Minibinder variants against an HD-domain phosphohydrolase from Cellulosilyticum

The surface that the binder covers is mostly helical, with nonpolar side chains set among lysines, arginine and acidic residues. It belongs to the metal-dependent phosphohydrolase HD sub domain from Cellulosilyticum, possibly one domain of a longer protein. The binder is a 79-residue minibinder made of three helices. No laboratory measurements enter this account: structures and binding effects alike are computational predictions.

The target sequence is: MVYRIKQFVWAMVAKMSIEEKEFVNHYLSEKEKELFYKLRVYEQKHSLRVANALKKRAGKDQQVEYIRLGLLHDIGKSEYPLNPIEKSIIVVLDHLTKGKIQKMSHLKMVKCYYYHGNISYNLLSEAGDYNLLFLEAIKDHHSAKETSNSLLKALKECDDLS

The starting binder sequence is: YKDLAQEMKKYKKILEKLLKILKEVSKETDDDEVTTALNKFIKIVEELIKKLKKSPNPETLEPVRKFLIQLMIHAIIFD

Predicted structure:
């Protein structure tokens, strides 16, 4: 019990190590780094965990694309950053209202929690040229829709595990 | 001891920040089901803060620990 409370506090004060920053900087362009580092640190750490999980699933020729997918999939959260307390609130309200809180689309926590995929898509489309399946994976990674997009399938699985 | 009192101070700070945010969201809510859920959540948090105003005591602290653990589970696991 005390250990889990310590984990909550750690998430609030988490830092990126030198090695973690070097990993990110190796795979992202200057523009992409600008977007990534606008994320709160605990969101950066999450994206790094997803990127590492995707790396393990990728074939040799896919590793760079899979890593970049993990690092970039949540950058839309930088437009409406939530601290862990705000995230806890929206998660509990999602459960208590059976998702009806989603209709309150003017709320910052609703935009971040439900719509960050669309925001990520827009930010990347403005930042550069990307494969359409890559952008689709990022846009739709929280959608329940069935898909034949292997990037989207891999991202969903790794994001759920992280 | 000192660790117990420091722990209660940290929890009170977290709960007060949580309460502030919940009240701000409540002012912007216009849906009856969302308002009901928010008021229930606010009341639970207010009761926990009230427990922390009493002297340090494991029995008063344990419900606060359990609440914060469940909150952490939701915040960390369910994203």
């Amino acid at each position: 019990m005390v250990y889990r409370i310590k984990q909550f506090v750690w998430a609030m004060v988490a830092k990126m190590s030198i090695e973690e920053k070097e990993f990110v900087n190796h795979y992202l362009s200057e523009k992409e780094k600008e977007l990534f580092y606008k994320l709160r640190v605990y969101e950066q750490k999450h994206s790094l965990r997803v990127a590492n999980a995707l790396k393990k699933r990728a074939g040799k020729d896919q590793q760079v694309e899979y890593i970049r997918l993990g690092l970039l999939h949540d950058i839309g959260k930088s437009e409406y950053p939530l601290n862990p307390i705000e995230k806890s609130i929206i998660v509990v309200l999602d459960h208590l209202t059976k998702g009806k809180i989603q209709k309150m689309s003017h709320l910052k926590m609703v935009k971040c929690y439900y719509y960050h995929g669309n925001i990520s898509y827009n930010l990347l489309s403005e930042a550069g040229d990307y494969n359409l399946l890559f952008l689709e994976a990022i846009k739709d990674h929280h959608s329940a829709k069935e898909t034949s997009n292997s990037l989207l399938k891999a991202l969903k699985e790794c994001d759920d595990l992280s | 001891y000192k660790d117990l009192a420091q722990e209660m101070k940290k929890y009170k700070k977290i709960l007060e920040k949580l309460l502030k945010i919940l009240k701000e969201v409540s002012k912007e809510t216009d849906d009856d089901e969302v308002t009901t859920a928010l008021n229930k959540f606010i009341k639970i948090v207010e009761e926990l803060i009230k427990k922390l105003k009493k002297s340090p005591n494991p029995e008063t602290l344990e419900p606060v620990r359990k609440f914060l653990i469940q909150l952490m589970i939701h915040a960390i696991i369910f994203d």

On the target, one part of this surface includes R4, I5, F8 and V9 near the start of the chain. Another runs through P84, I85, S88, I89, V92 and L93, and on to L96 and K100. The loop residues M104, H106 and L107 lie at one edge, and the acidic D74 and D159 add negative charge. The starting binder has no reliably predicted placement here, so its contacts cannot be read residue by residue. It serves as the first working design, and each variant is compared with the working design of the moment.

The first variant combines the swaps E33W and V34F, on binder helix 2, with I69D on helix 3. The modelled interaction gets weaker, and the working design stays as it is. The swaps replace an acid with a large aromatic, enlarge a nonpolar side chain, and put a charge where an isoleucine was. Neither version has a dependable placement, so the contacts do not show which swap matters.

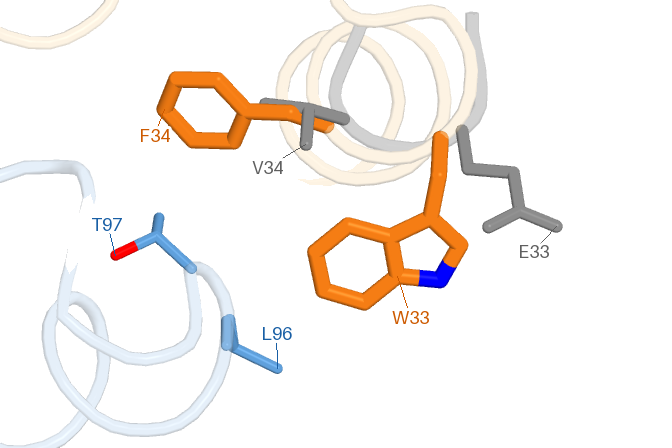
Close-up of the binder swaps V34F and E33W near target residues L96 and T97, with old side chains gray, new ones orange, the target blue, and the old binder laid onto the new pose. These views use one predicted model apiece and draw its polar contacts as dashes; a bond that most other predictions lack is treated as absent in the text.

The next variant carries D31Q, in the loop between helices 1 and 2, and F78L, in the tail after helix 3. The modelled interaction stays about as strong as before, and neither swap is kept. One swap removes a negative charge and the other exchanges an aromatic ring for a smaller nonpolar side chain. With no trustworthy placement before or after, the level result has no contact-based explanation.

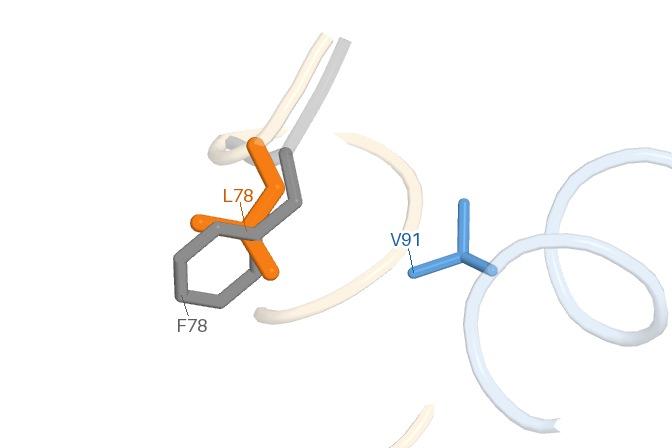
Close-up of the binder swap F78L near target residue V91.

K17T on helix 1 and E33F on helix 2 are tried together. The modelled interaction gets weaker, so both positions revert. K17T removes a positive charge and shortens the side chain, while E33F trades a negative charge for an aromatic ring. Again the binder's position is too uncertain to assign the loss to either swap.

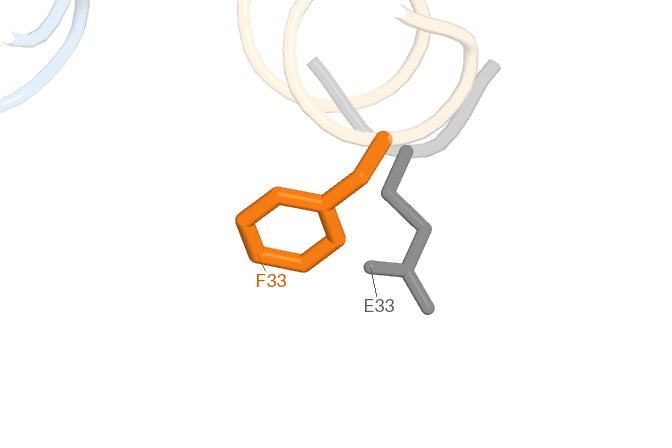
Close-up of the binder swap E33F, with the old binder laid onto the new pose and no target residue close enough to be drawn.

A single swap follows: I73E on helix 3, which puts a negatively charged side chain in place of a nonpolar one. The modelled interaction is essentially unchanged, and the working design keeps I73. Here the effect belongs to one swap, but without a well-defined placement the model cannot say what either side chain meets on the target.

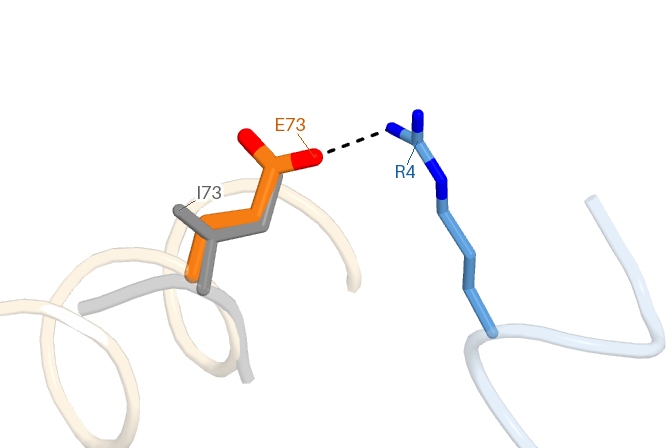
Close-up of the binder swap I73E near target residue R4.

V25Y, late in helix 1, is paired with R65D on helix 3. The modelled interaction gets weaker, and neither swap is carried forward. The tyrosine is much larger than valine and brings a polar group, while R65D reverses a charge. The two effects are not separated, and no reliable contacts exist to favor one explanation.

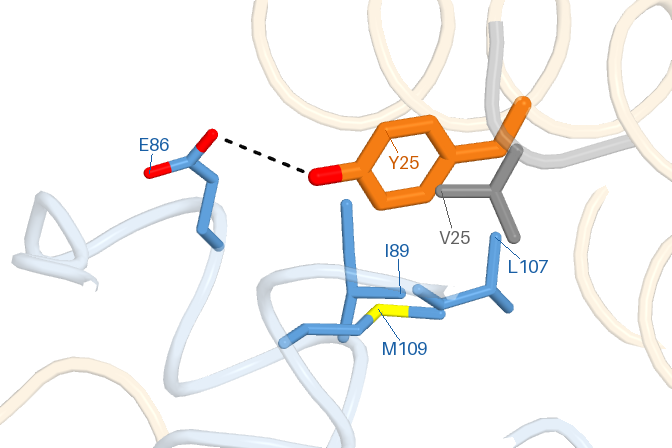
Close-up of the binder swap V25Y near target residues E86, I89, L107 and M109.

Another pair brings V34R on helix 2 and R65H on helix 3. The modelled interaction gets weaker once more, and the working design is still the starting sequence. V34R places a long, positively charged side chain where a small nonpolar one was, and R65H gives up a long basic one. Contacts are undefined in both versions, so the cause stays open.

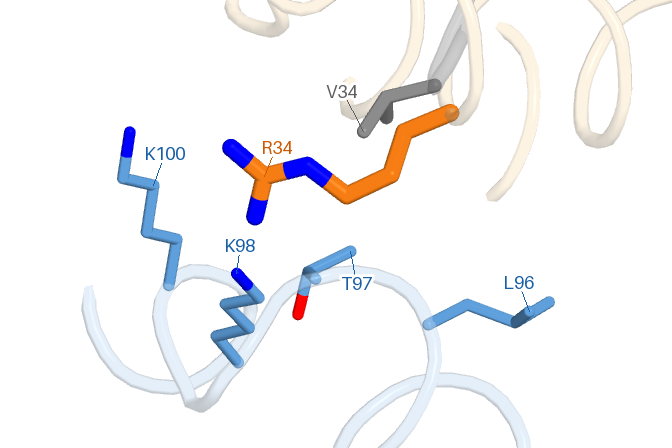
Close-up of the binder swap V34R near target residues L96, T97, K98 and K100, with the old binder laid onto the new pose.

L18M, in the middle of helix 1, is tried alone. The modelled interaction gets far stronger, and M18 joins the working design. The binder now has a defined predicted placement, in which M18 rests against the target's I85 and I89. Methionine is nonpolar and flexible, which suits these two isoleucines. Leucine is nonpolar too, however, so this contact alone does not explain so large a change.

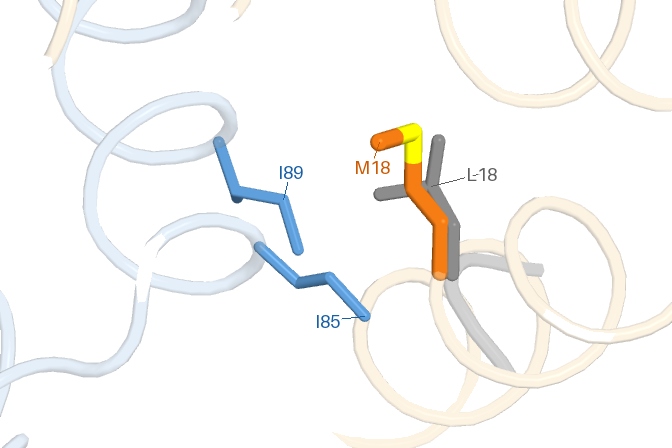
Close-up of the binder swap L18M near target residues I85 and I89, with the old binder laid onto the new pose.

The next variant joins K17Q on helix 1 to I76F on helix 3. The modelled interaction gets stronger, and both swaps are carried forward. Residue 17 touches I85 as lysine and still does as glutamine. At position 76, isoleucine lies against F8 and P84, whereas phenylalanine keeps P84 and meets Y42 and K87. The larger aromatic surface may help in this partly aromatic setting, but the pair does not isolate its share of the gain.

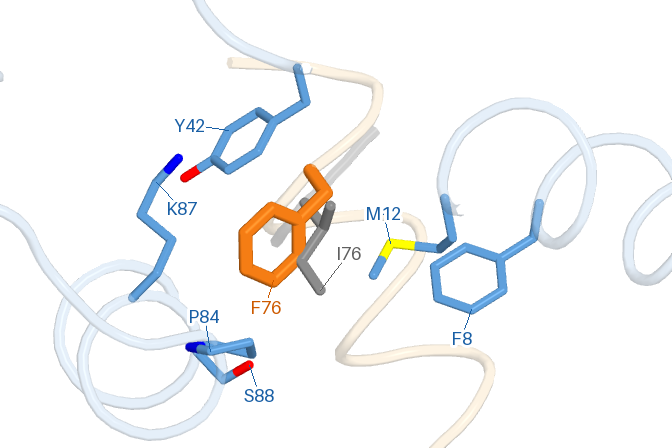
Close-up of the binder swap I76F near target residues F8, M12, Y42, P84, K87 and S88.

I21V on helix 1 and F41A on helix 2 both shorten nonpolar side chains. The modelled interaction gets weaker, and I21 and F41 remain. V21 still touches I89, as I21 did. F41 sits against I89, V92 and L93, but A41 makes no lasting contact with the target. The lost nonpolar surface at position 41 is the likelier reason, though the swaps are not tested separately.

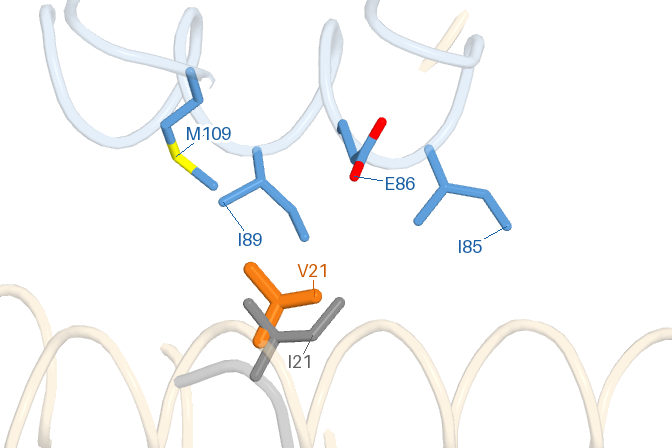
Close-up of the binder swap I21V near target residues I85, E86, I89 and M109.

Two aromatic swaps come next: M72F on helix 3 and I77F in the tail just after it. The modelled interaction gets stronger, and both enter the working design. Position 72 moves from F8 and P84 to I85 and S88. Position 77, which meets only F8 as isoleucine, reaches R4, Q7 and F8 as phenylalanine. Nearby, F76 gains A11 but loses P84, F78 gains V91, and D79 now lies near the target's D74, an unfavorable pairing of like charges. The wider reach of F77 is one plausible source of the gain, though M72F may contribute.

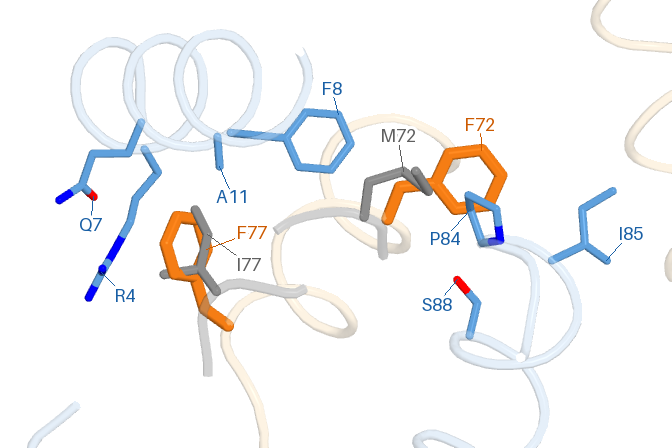
Close-up of the binder swaps M72F and I77F near target residues R4, Q7, F8, A11, P84, I85 and S88.

Q70A on helix 3 is combined with D79E at the very end of the chain. The modelled interaction holds level, and neither swap is kept. Position 70 has no stable target contact as glutamine and only a marginal one, with M1, as alanine. D79 forms a salt bridge with K77 while lying near the like-charged D74. E79 keeps that bridge, adds one with K87, and is no longer listed beside D74's charge. The contacts look better, yet the prediction does not move, and they do not explain why.

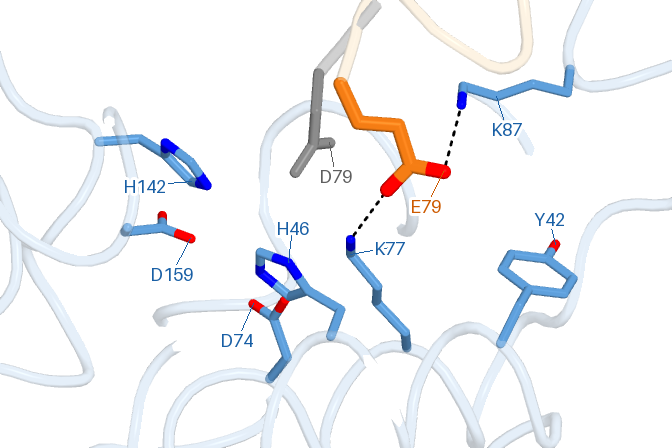
Close-up of the binder swap D79E near target residues Y42, H46, D74, K77, K87, H142 and D159.

H74Y, on helix 3, is a single swap to a larger aromatic side chain. The modelled interaction is practically unchanged, so H74 stays. The histidine makes only slight contact with V91, while the tyrosine rests more firmly against it. That one added contact appears to count for little in the prediction.

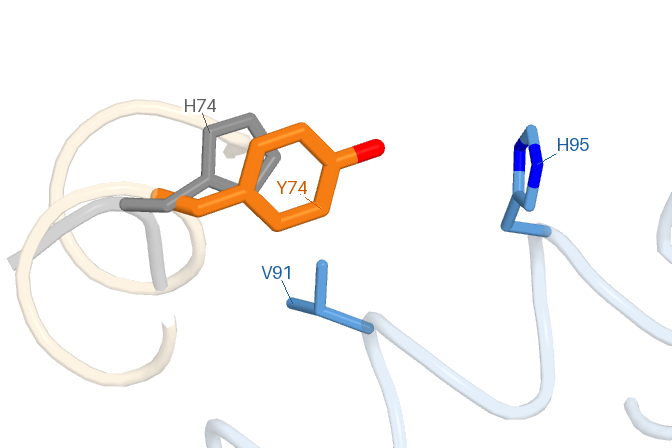
Close-up of the binder swap H74Y near target residues V91 and H95.

Three swaps arrive together: K10M on helix 1, with F72I and I73E on helix 3. The modelled interaction gets stronger, and all three are carried forward. M10 settles against M1 and V9, where K10 has no steady partner. I72 leaves I85 and S88 for R4, I5 and F8, the same three residues that I73 touches before the change. E73 keeps only R4 and forms a salt bridge with it. Y11 gains I5, I14 exchanges I85 for F8, and I21 gains I85, while V25 loses M104 and L107. Opposite charges at E73 and R4 offer a reasonable partial explanation, but the three swaps cannot be ranked.

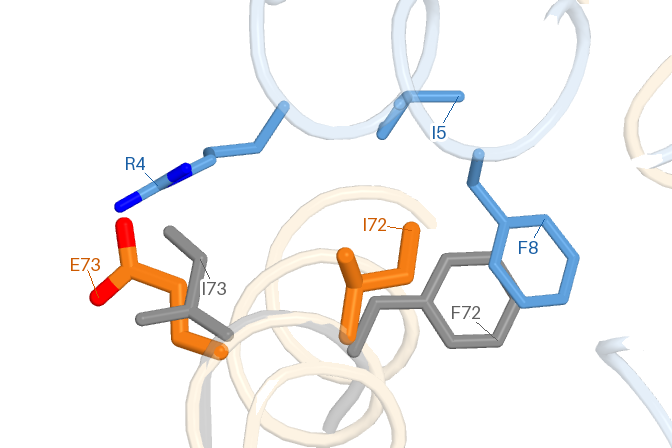
Close-up of the binder swaps F72I and I73E near target residues R4, I5 and F8, with the old binder laid onto the new pose.

V25L on helix 1 is paired with I72F, which restores the aromatic side chain at position 72. The modelled interaction gets weaker, and V25 and I72 stay. L25 keeps M109 and adds M104, so its own contacts do not account for the loss. F72 keeps F8 and gains S88 but gives up R4 and I5. Elsewhere, M10 loses V9, I14 trades F8 for I85, I21 trades I85 for M109, and V34 gains K100. The poorer match of F72 to the R4 and I5 region is a possible reason, not an isolated one.

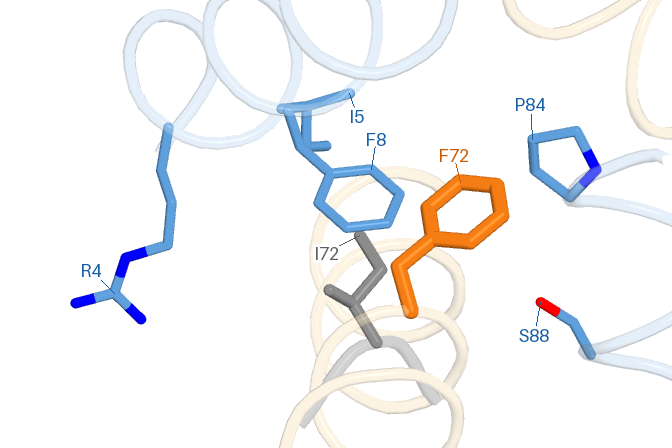
Close-up of the binder swap I72F near target residues R4, I5, F8, P84 and S88.

A37I, on helix 2, enlarges a small nonpolar side chain. The modelled interaction stays about the same, and the working design keeps A37. Alanine touches L96, and isoleucine touches both L96 and T97. Around it, I14 gains I85 and V34 moves from I101 to K100, while I21 loses E86 and F41 loses I89. The extra local contact may simply be offset by these losses.

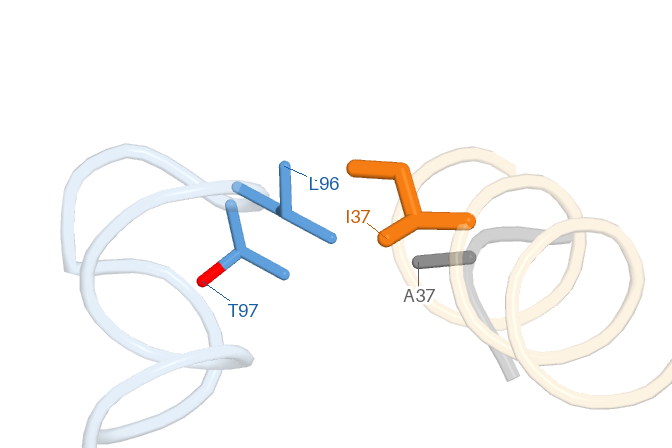
Close-up of the binder swap A37I near target residues L96 and T97.

I69T and A75G, both on helix 3, are tried together. The modelled interaction shows no real change, and neither swap is adopted. I69 lies against V2 and I5. T69 instead touches M1, and its side chain hydrogen-bonds to M1's backbone. A75 rests on S88 and V91, whereas G75 makes only faint contact with K87, S88 and V91. M10 gains I5 and L71 gains V92, but F78 loses V91. A polar contact at position 69 may make up for lost nonpolar contact, though the pairing leaves this unsettled.

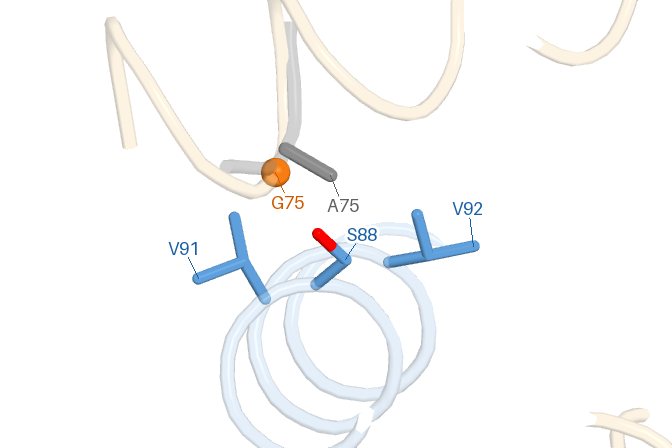
Close-up of the binder swap A75G near target residues S88, V91 and V92.

On helix 1, I21T is combined with V25L. The modelled interaction gets weaker, and both original residues remain. I21 touches I85, E86 and I89; T21 keeps I89, adds M109, and loses the other two. L25 keeps the M109 contact of V25. I14 gains I85 and V34 gains K100, but the backbone of E28 loses its hydrogen bond to H106. Threonine's smaller, more polar side chain is a plausible cause beside I85 and I89, although V25L may also contribute.

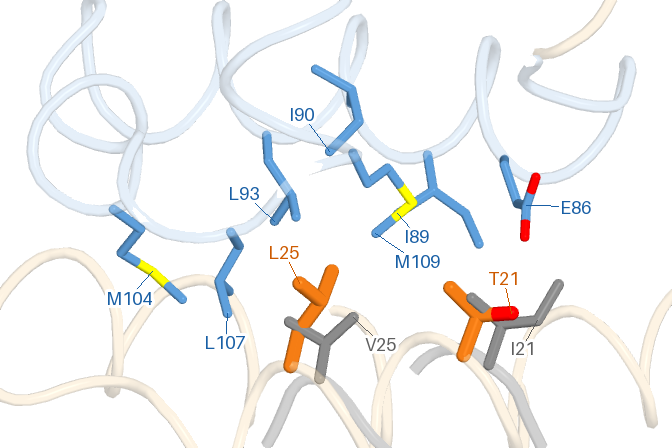
Close-up of the binder swaps I21T and V25L near target residues E86, I89, I90, L93, M104, L107 and M109.

Y11D on helix 1 and L71Y on helix 3 form another pair. The modelled interaction gets weaker, and the working design keeps Y11 and L71. Y11 lies against I5, but D11 scarcely reaches it. L71 rests on S88, while Y71 has only a faint contact with V92. R65 gains I5, and I72 gains S88, including a hydrogen bond from its backbone, but loses I5. T29 loses M104, and E73 loses its salt bridge with R4. A charged aspartate is a poor partner for nonpolar I5, which may explain part of the loss.

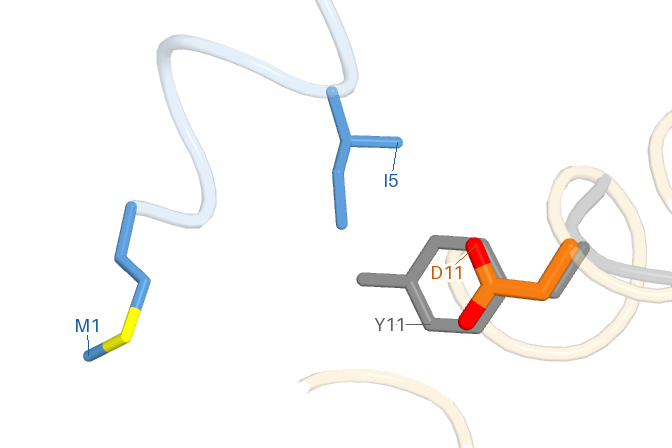
Close-up of the binder swap Y11D near target residues M1 and I5.

The best design overall is therefore the one that carries K10M, K17Q, L18M, M72I, I73E, I76F and I77F relative to the start. Its modelled interaction is far stronger than that of the starting design, and its predicted placement is well defined. Its sequence is: YKDLAQEMKMYKKILEQMLKILKEVSKETDDDEVTTALNKFIKIVEELIKKLKKSPNPETLEPVRKFLIQLIEHAFFFD

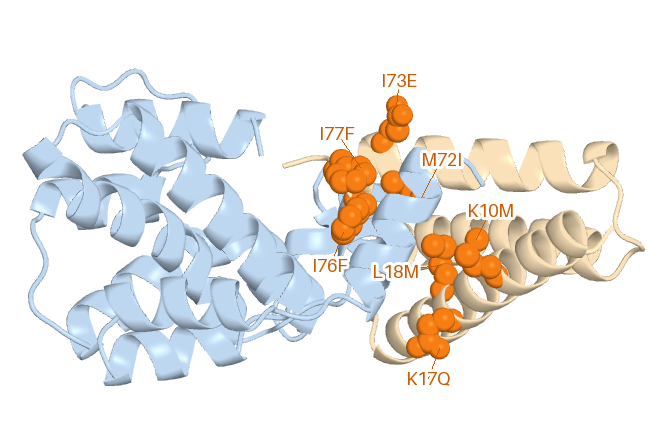
The whole final complex, with the target pale blue, the binder pale orange, and the side chains that differ from the start shown as orange spheres.

Taken together, the predictions favor a binder that lays nonpolar side chains along the target's I85, I89, V92 and L93. M18, I21, L22, L38 and F41 do this in the final model. M18 has the clearest support, because L18M is tested alone. Shortening I21 accompanies a weaker prediction in both variants that try it, and cutting F41 back to alanine does so in one, but always alongside another swap.

Around R4, I5 and F8, the predictions favor nonpolar side chains at binder positions 11, 14, 69 and 72, with an acid at 73 to pair with R4. I73E changes nothing in the starting design and helps only as part of a three-swap variant, so its value may depend on a settled placement. Isoleucine looks preferable to phenylalanine at position 72, again without a clean test. Aromatic residues at 76 and 77 suit the region of Y42, K87, R4 and Q7, and both arrive in variants that improve.

On helix 2, A37 needs no enlargement, and E33 forms a salt bridge with K100 in the final model. Replacing E33 with an aromatic accompanies weaker predictions twice, though with other swaps and before any placement is defined. At V25, the valine beside M109 is best left alone: tyrosine and leucine appear only in weaker variants, never by themselves.

What the predictions advise against is putting a charge against I5, trimming the nonpolar side chains that face I85 and I89, and assuming that one more contact means stronger binding, as H74Y and A37I show. The end of the chain still has room to improve: D79 lies near the like-charged D74 and D159, yet D79E, tried with Q70A, brings no predicted gain.